Researcher: An arginine sits on a strand of this site, among several lysines. What is the target, and where do we start?

The target is the preprotein translocase subunit YajC from Bacillota: MMYFLSIRPQQQEQRRRAEMLRNLNPGDKIVSEGGLVGVITKVEDNVVKVRVAEKTEVEIWKTRVARVLKE

The starting design is a 92-residue minibinder: SDEEEDRLARNEIENDRHEVRALRIYRDKLLRRLARVRGRDAAAAARTRRDLAEARRERRAAKRHLRQDRAEYRASFPGHPLGELDEEEDDD

Structure prediction before any mutation:
Amino acid sequence: MMYFLSIRPQQQEQRRRAEMLRNLNPGDKIVSEGGLVGVITKVEDNVVKVRVAEKTEVEIWKTRVARVLKE
Amino acid sequence: SDEEEDRLARNEIENDRHEVRALRIYRDKLLRRLARVRGRDAAAAARTRRDLAEARRERRAAKRHLRQDRAEYRASFPGHPLGELDEEEDDD
């Protein structure tokens, strides 16, 4: 009984994360797992390019994107 | 070497154009959020207005860099057309 309850919420979180990663798009503001905040400028196969400051863009692994910040 | 420098300079302009476009998309998302929350949630509206002002400043800075990079390219490679890299991204 307790095991089924624990497993079900975990599966829902994994699904939400997979959907979020599939839906990363230019113009999304994101935060990385390390706390870096920026706006996605380009989405590639395994990375996103993220503007973090004027004239400063970094590549972040898609799997290291923690969350898309809602506006 | 001149051909590689041309290619790198063109890449920089292409990246600048992507940045300007991404900041436009982000600004437009903030405008939609502001429309949803103004008159309903004063704190959210205030935060959204602040973020919108910042996004607009950042986009203006990105557009300045794009203009600077185009001007530098034209000075460095006279007679070389930029083609679509010279097209305006501003749709305000």
């Amino acid at each position: 009984m307790m095991y089924f309850l624990s497993i079900r919420p975990q599966q829902q979180e994994q699904r939400r994360r997979a959907e979020m990663l599939r839906n990363l798009n230019p113009g999304d503001k994101i935060v990385s797992e390390g706390g870096l905040v920026g706006v996605i400028t380009k989405v590639e196969d395994n990375v996103v390019k993220v503007r973090v400051a004027e004239k400063t863009e970094v590549e972040i692994w898609k799997t290291r994107v923690a969350r898309v910040l809602k506006e | 070497s001149d051909e590689e420098e041309d290619r790198l300079a063109r890449n920089e302009i292409e990246n600048d154009r992507h940045e300007v476009r991404a900041l436009r998309i982000y600004r437009d998302k903030l405008l939609r959020r502001l429309a949803r929350v103004r008159g309903r949630d004063a704190a959210a509206a205030a935060r959204t207005r602040r973020d919108l002002a910042e996004a607009r400043r950042e986009r203006r800075a990105a557009k300045r860099h794009l203009r600077q990079d185009r001007a530098e390219y034209r000075a460095s490679f006279p007679g070389h057309p930029l083609g679509e890299l010279d097209e305006e991204e501003d749709d305000d």

Modeller: That is the target's Arg51, which meets both the first and second helices of the binder. Every structure and effect on binding here is computed, not measured.

Researcher: Do E19F and L23I improve binding, or are they a liability?

Modeller: They are a large predicted liability. On the binder's first helix, Glu19 lies against target Thr41 and forms a salt bridge with target Arg51, which binder Leu23 also touches. The variant cannot be placed reliably, so the two effects are inseparable. We keep the starting design.

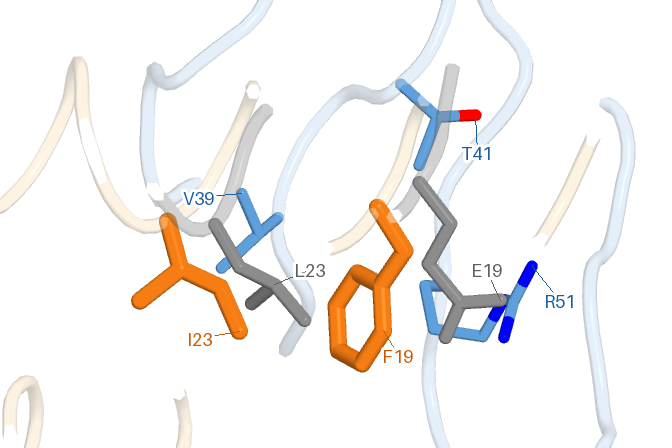
E19F and L23I near target Val39, Thr41 and Arg51, with old side chains gray, new ones orange and target residues blue. The close-ups each come from a single predicted structure, whose polar contacts are dashed; only those that persist from model to model count as bonds in the text.

Researcher: K29E, E58K and Q68L: good idea or bad idea?

Modeller: Bad idea; predicted binding drops sharply. Binder Lys29 pairs with target Asp28, and Glu58, on the second helix, with target Arg51. Reversing both charges plausibly turns attraction into repulsion, though no dependable pose confirms it. Binder Gln68 only grazes target Lys55.

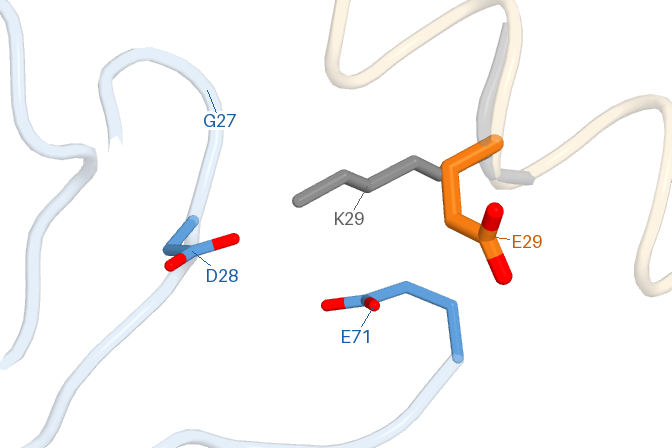
K29E laid onto the earlier pose, near target Gly27, Asp28 and Glu71.

Researcher: Do I25V, R33M and H65A give better affinity than the best design so far?

Modeller: No, much poorer predicted affinity. Binder Ile25 rests on target Gly27, Arg33 hydrogen-bonds to the backbone of target Glu71, and His65 leans on target Lys55. The variant's position is uncertain, and no single mutation can be blamed.

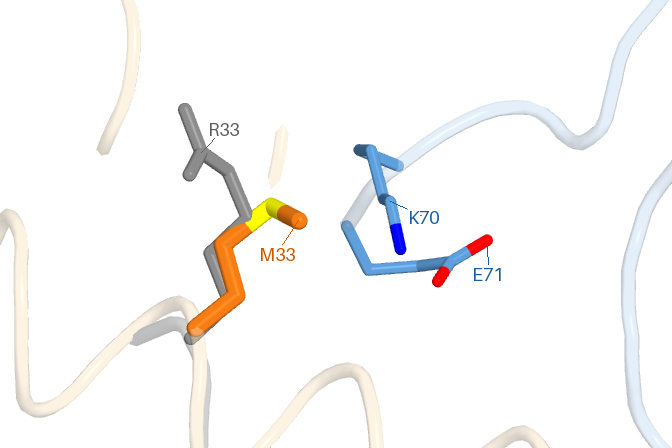
R33M laid onto the earlier pose, near target Lys70 and Glu71.

Researcher: Tell me whether K29F with L30I improves affinity.

Modeller: No, computed affinity drops steeply, with no settled pose. Binder Leu30 only brushes target Glu71, whereas phenylalanine cannot reproduce binder Lys29's salt bridge to target Asp28. That makes K29F the likelier cause.

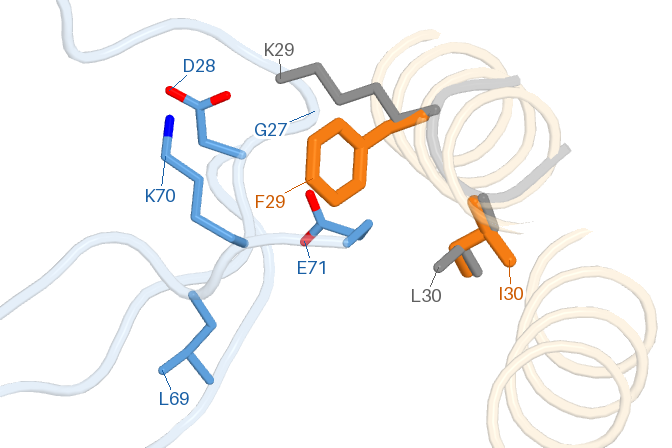
K29F and L30I laid onto the earlier pose, near target Gly27, Asp28 and Glu71.

Researcher: Are E19A, A62D and H65A an improvement or a liability?

Modeller: They improve predicted binding, and all three carry forward. Binder Ala19 gives up the bridge to target Arg51, but Asp62 makes one from the second helix, where alanine had no steady contact. Binder Ala65 lets go of target Lys55.

Elsewhere, binder Glu14 pairs with target Lys42, Asn15 hydrogen-bonds to target Lys49, and Ile25 reaches target Pro26, while binder Leu23, Glu58 and Ala61 lose packing. The credit belongs to the set.

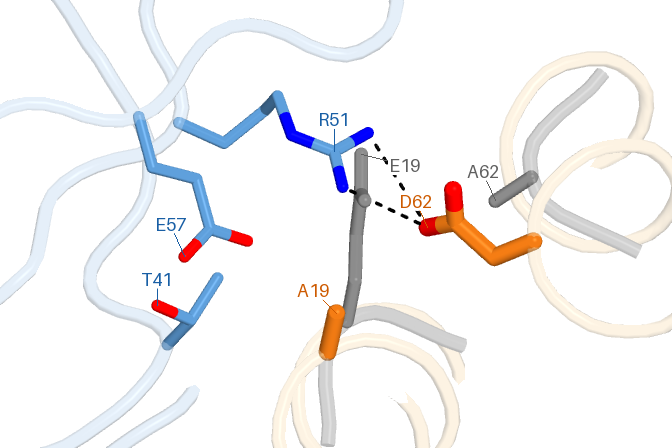
E19A and A62D near target Thr41, Arg51 and Glu57.

Researcher: H18Q, K29N and D62Y: good idea or bad?

Modeller: Bad idea; modelled binding falls a long way, and the placement is unreliable. Binder His18 lies against target Lys42. The other two mutations remove the charges pairing with target Asp28 and Arg51, which may explain the loss.

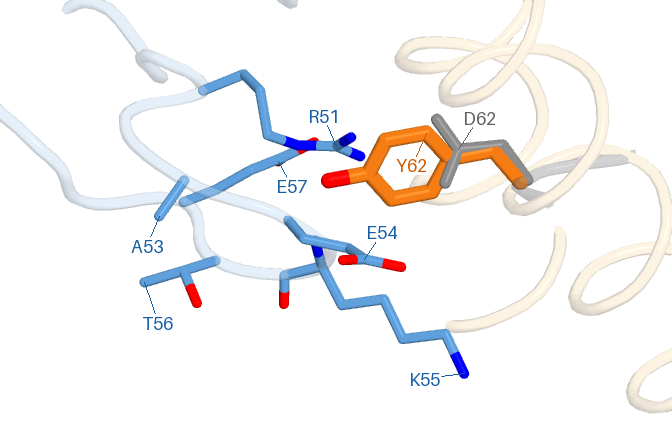
D62Y laid onto the earlier pose, near target Arg51, Glu54 and Lys55.

Researcher: Do Y26L, R57I and E58K beat the best design so far on affinity?

Modeller: No, predicted affinity is far poorer, without a trustworthy pose. Binder Tyr26 covers target Gly27, Lys29 and Val39, a patch leucine may fill less well. E58K again replaces a partner of target Arg51 with a like charge. Binder Arg57 has no steady contact to lose.

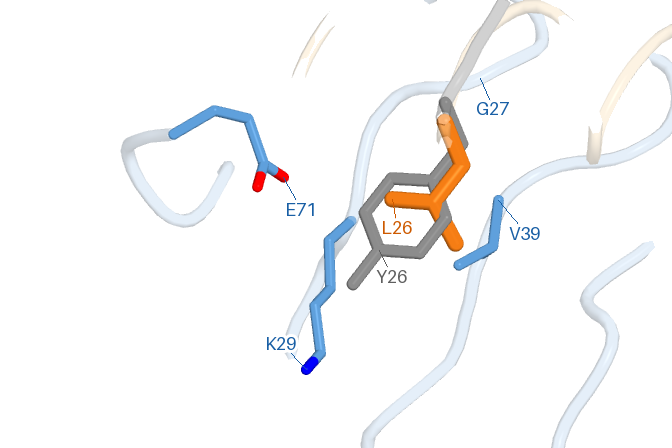
Y26L laid onto the earlier pose, near target Gly27, Lys29 and Val39.

Researcher: Does Y26E alone improve affinity?

Modeller: No, expected affinity drops heavily, and the binder has no clear placement. This trial isolates binder Tyr26. Glutamate might seem suited to target Lys29, but the patch appears to prefer a broad ring lying over its glycine and valine.

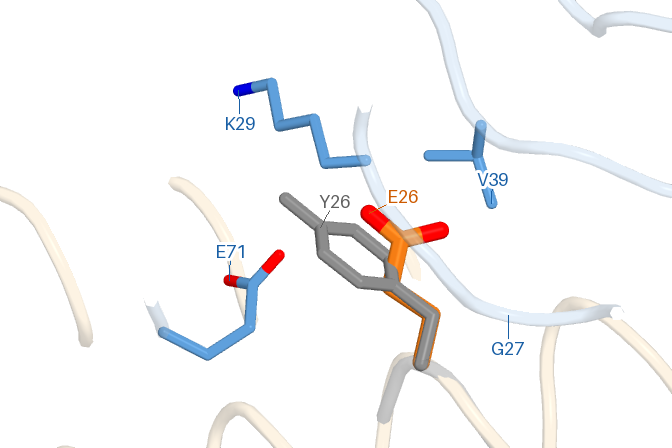
Y26E laid onto the earlier pose, near target Gly27, Lys29 and Val39.

Researcher: Does R33M by itself help binding, or is it a liability?

Modeller: It's a severe predicted liability. Binder Arg33 lies against target Glu71. Methionine is also long but lacks the charge and hydrogen-bond donors, which probably matter beside this acidic residue. No reliable pose shows the details.

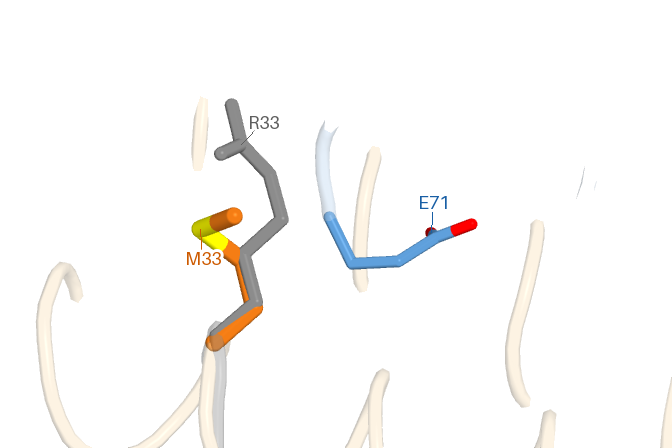
R33M laid onto the earlier pose, near target Glu71.

Researcher: L30F, R57K and E58Y: good idea or bad idea?

Modeller: Bad idea; computed binding drops sharply. Binder Leu30 and Arg57 have no steady target contact, while Glu58 bridges to target Arg51. Tyrosine forfeits that bridge, but with three changes and an uncertain pose, the cause stays open.

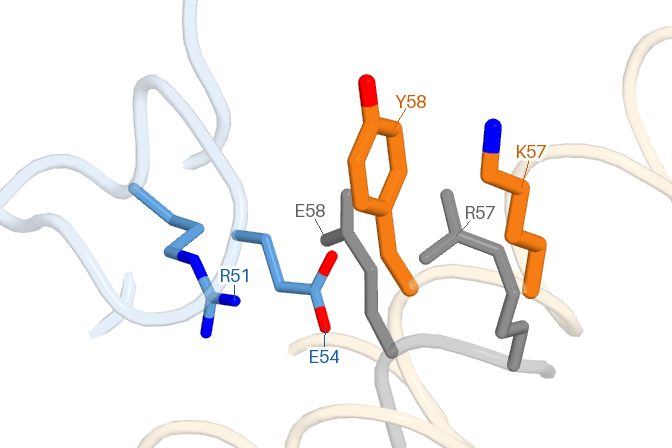
E58Y and R57K near target Arg51 and Glu54.

Researcher: Do N15D and H18A give better affinity than the best design so far?

Modeller: Yes, better predicted affinity, and both are kept. Binder Asn15's hydrogen bond to target Lys49 becomes salt bridges from Asp15 to target Lys42 and Lys49. Binder Ala18 leaves Lys42 and just grazes target Thr41. Binder Glu14 loses its bridge to Lys42, and Ile25 its packing against target Pro26. An acid suits those lysines, though neither mutation is tested alone.

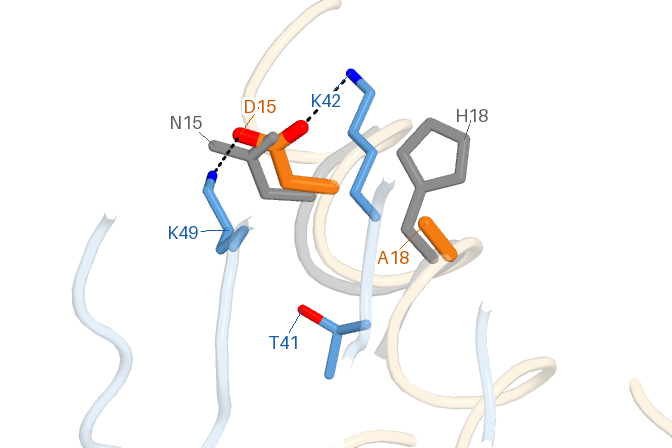
N15D and H18A near target Thr41, Lys42 and Lys49.

Researcher: Tell me whether A19P, D51Y and D62E improve affinity.

Modeller: No, modelled affinity drops a great deal. Binder Glu62 keeps the bridge to target Arg51 and adds a hydrogen bond to target Lys55's backbone. Binder Tyr51 meets target Glu71, where aspartate only brushed target Lys29. But binder Pro19 loosens against target Thr41, and Asp15 loses its lysine bridges. Proline may distort the first helix, outweighing the new contacts.

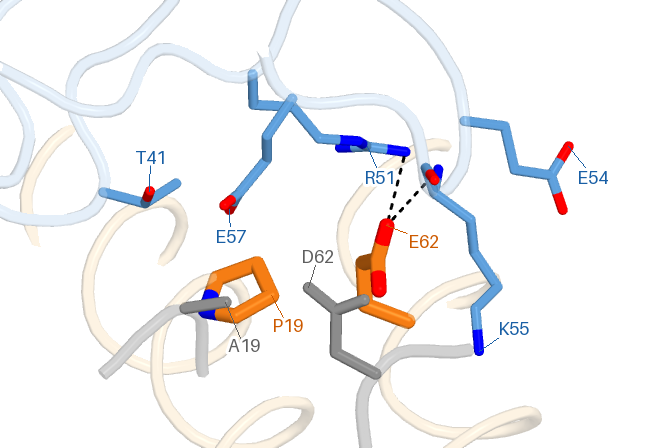
D62E and A19P near target Thr41, Arg51 and Lys55.

Researcher: Does E58W improve binding, or is it a liability?

Modeller: It improves predicted binding greatly, and it carries forward. The binder trades Glu58's salt bridge for a tryptophan spread across target Arg51, Val52, Ala53 and Glu54. Binder Asp16 gains a bridge to target Lys55, and Ala61 regains target Glu54.

The large ring probably buries more of this strand, while binder Asp62 still answers the arginine's charge. Tyrosine here fared badly alongside other mutations, so we cannot assume any aromatic will do.

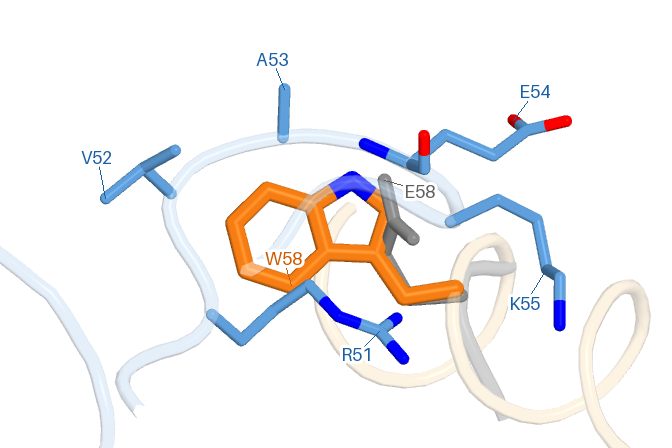
E58W near target Arg51, Val52, Ala53 and Glu54.

Researcher: A19L, K29M and L30F: good idea or bad?

Modeller: Bad idea; predicted binding falls steeply, and the pose shifts. Binder Leu19 lands on target Val31, Glu33 and Ala66, away from alanine's place near target Thr41. Binder Met29 loses lysine's bonds to target Asp28 and the Gly27 backbone, and Phe30 finds no steady partner. Binder Asp15, Asp16 and Tyr26 also lose contacts. Bulk at 19 or lost charge at 29 could be responsible.

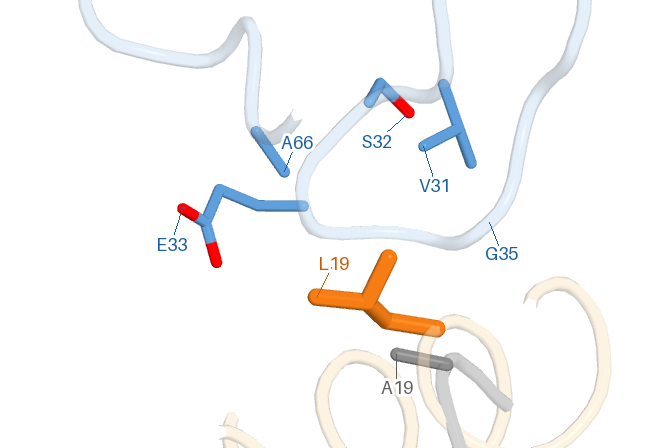
A19L with the old binder laid onto the new pose, near target Val31, Glu33 and Ala66.

Researcher: Do E14W, Y26L and L30P give better affinity than the best design so far?

Modeller: No, far poorer computed affinity, with no dependable placement. Binder Glu14 and Leu30 only skim target Lys42 and Glu71, respectively. But the Tyr26 ring is removed again, and proline may disrupt the first helix.

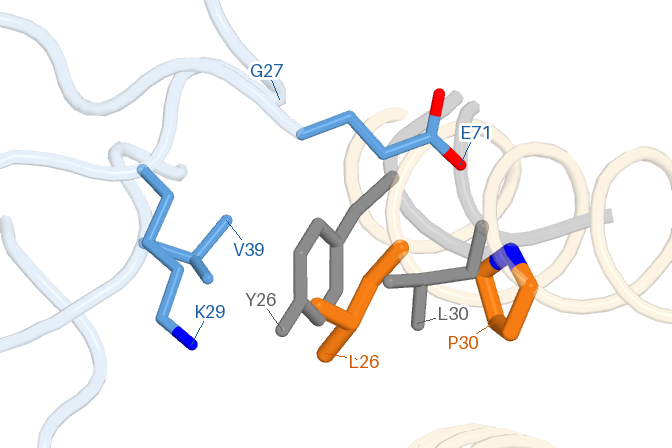
Y26L and L30P near target Gly27, Lys29, Val39 and Glu71.

Researcher: Do A18Q and I25K improve affinity?

Modeller: No, predicted affinity is about steady, so neither is kept. Binder Gln18 reaches target Lys42, where alanine only grazed target Thr41. Binder Lys25 sits loosely by target Pro26 and Gly27, giving up isoleucine's packing. The effects may cancel, or both may be small.

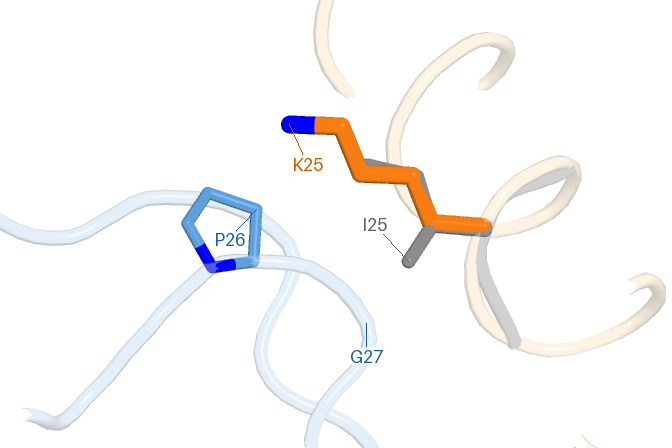
I25K near target Pro26 and Gly27.

Researcher: Which design is best overall?

Modeller: The one carrying N15D, H18A, E19A, E58W, A62D and H65A. Its predicted binding is far better than the start's, and its interface is modelled with confidence.

Its sequence is: SDEEEDRLARNEIEDDRAAVRALRIYRDKLLRRLARVRGRDAAAAARTRRDLAEARRWRRADKRALRQDRAEYRASFPGHPLGELDEEEDDD

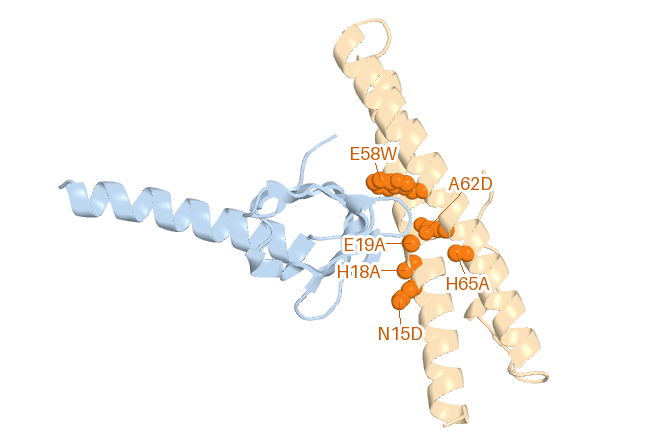
The final complex, with the target pale blue, the binder pale orange and side chains that differ from the start as orange spheres.

Researcher: What does this target want from a binder?

Modeller: The predictions favor tryptophan at binder position 58, over target Arg51 to Glu54, and tyrosine at 26, over target Gly27, Lys29 and Val39. They favor acids facing the target's basic residues: binder Asp15 for Lys42 and Lys49, Asp16 for Lys55, and Asp62 for Arg51 and Lys55. Opposite target Asp28 and Glu71, they favor binder Lys29 and Arg33.

The clearest things to avoid are glutamate at binder position 26 and methionine at 33. On weaker evidence from combined mutations, the predictions also disfavor bulk at 19, losing the positive charge at 29, lysine at 58 and proline in the first helix.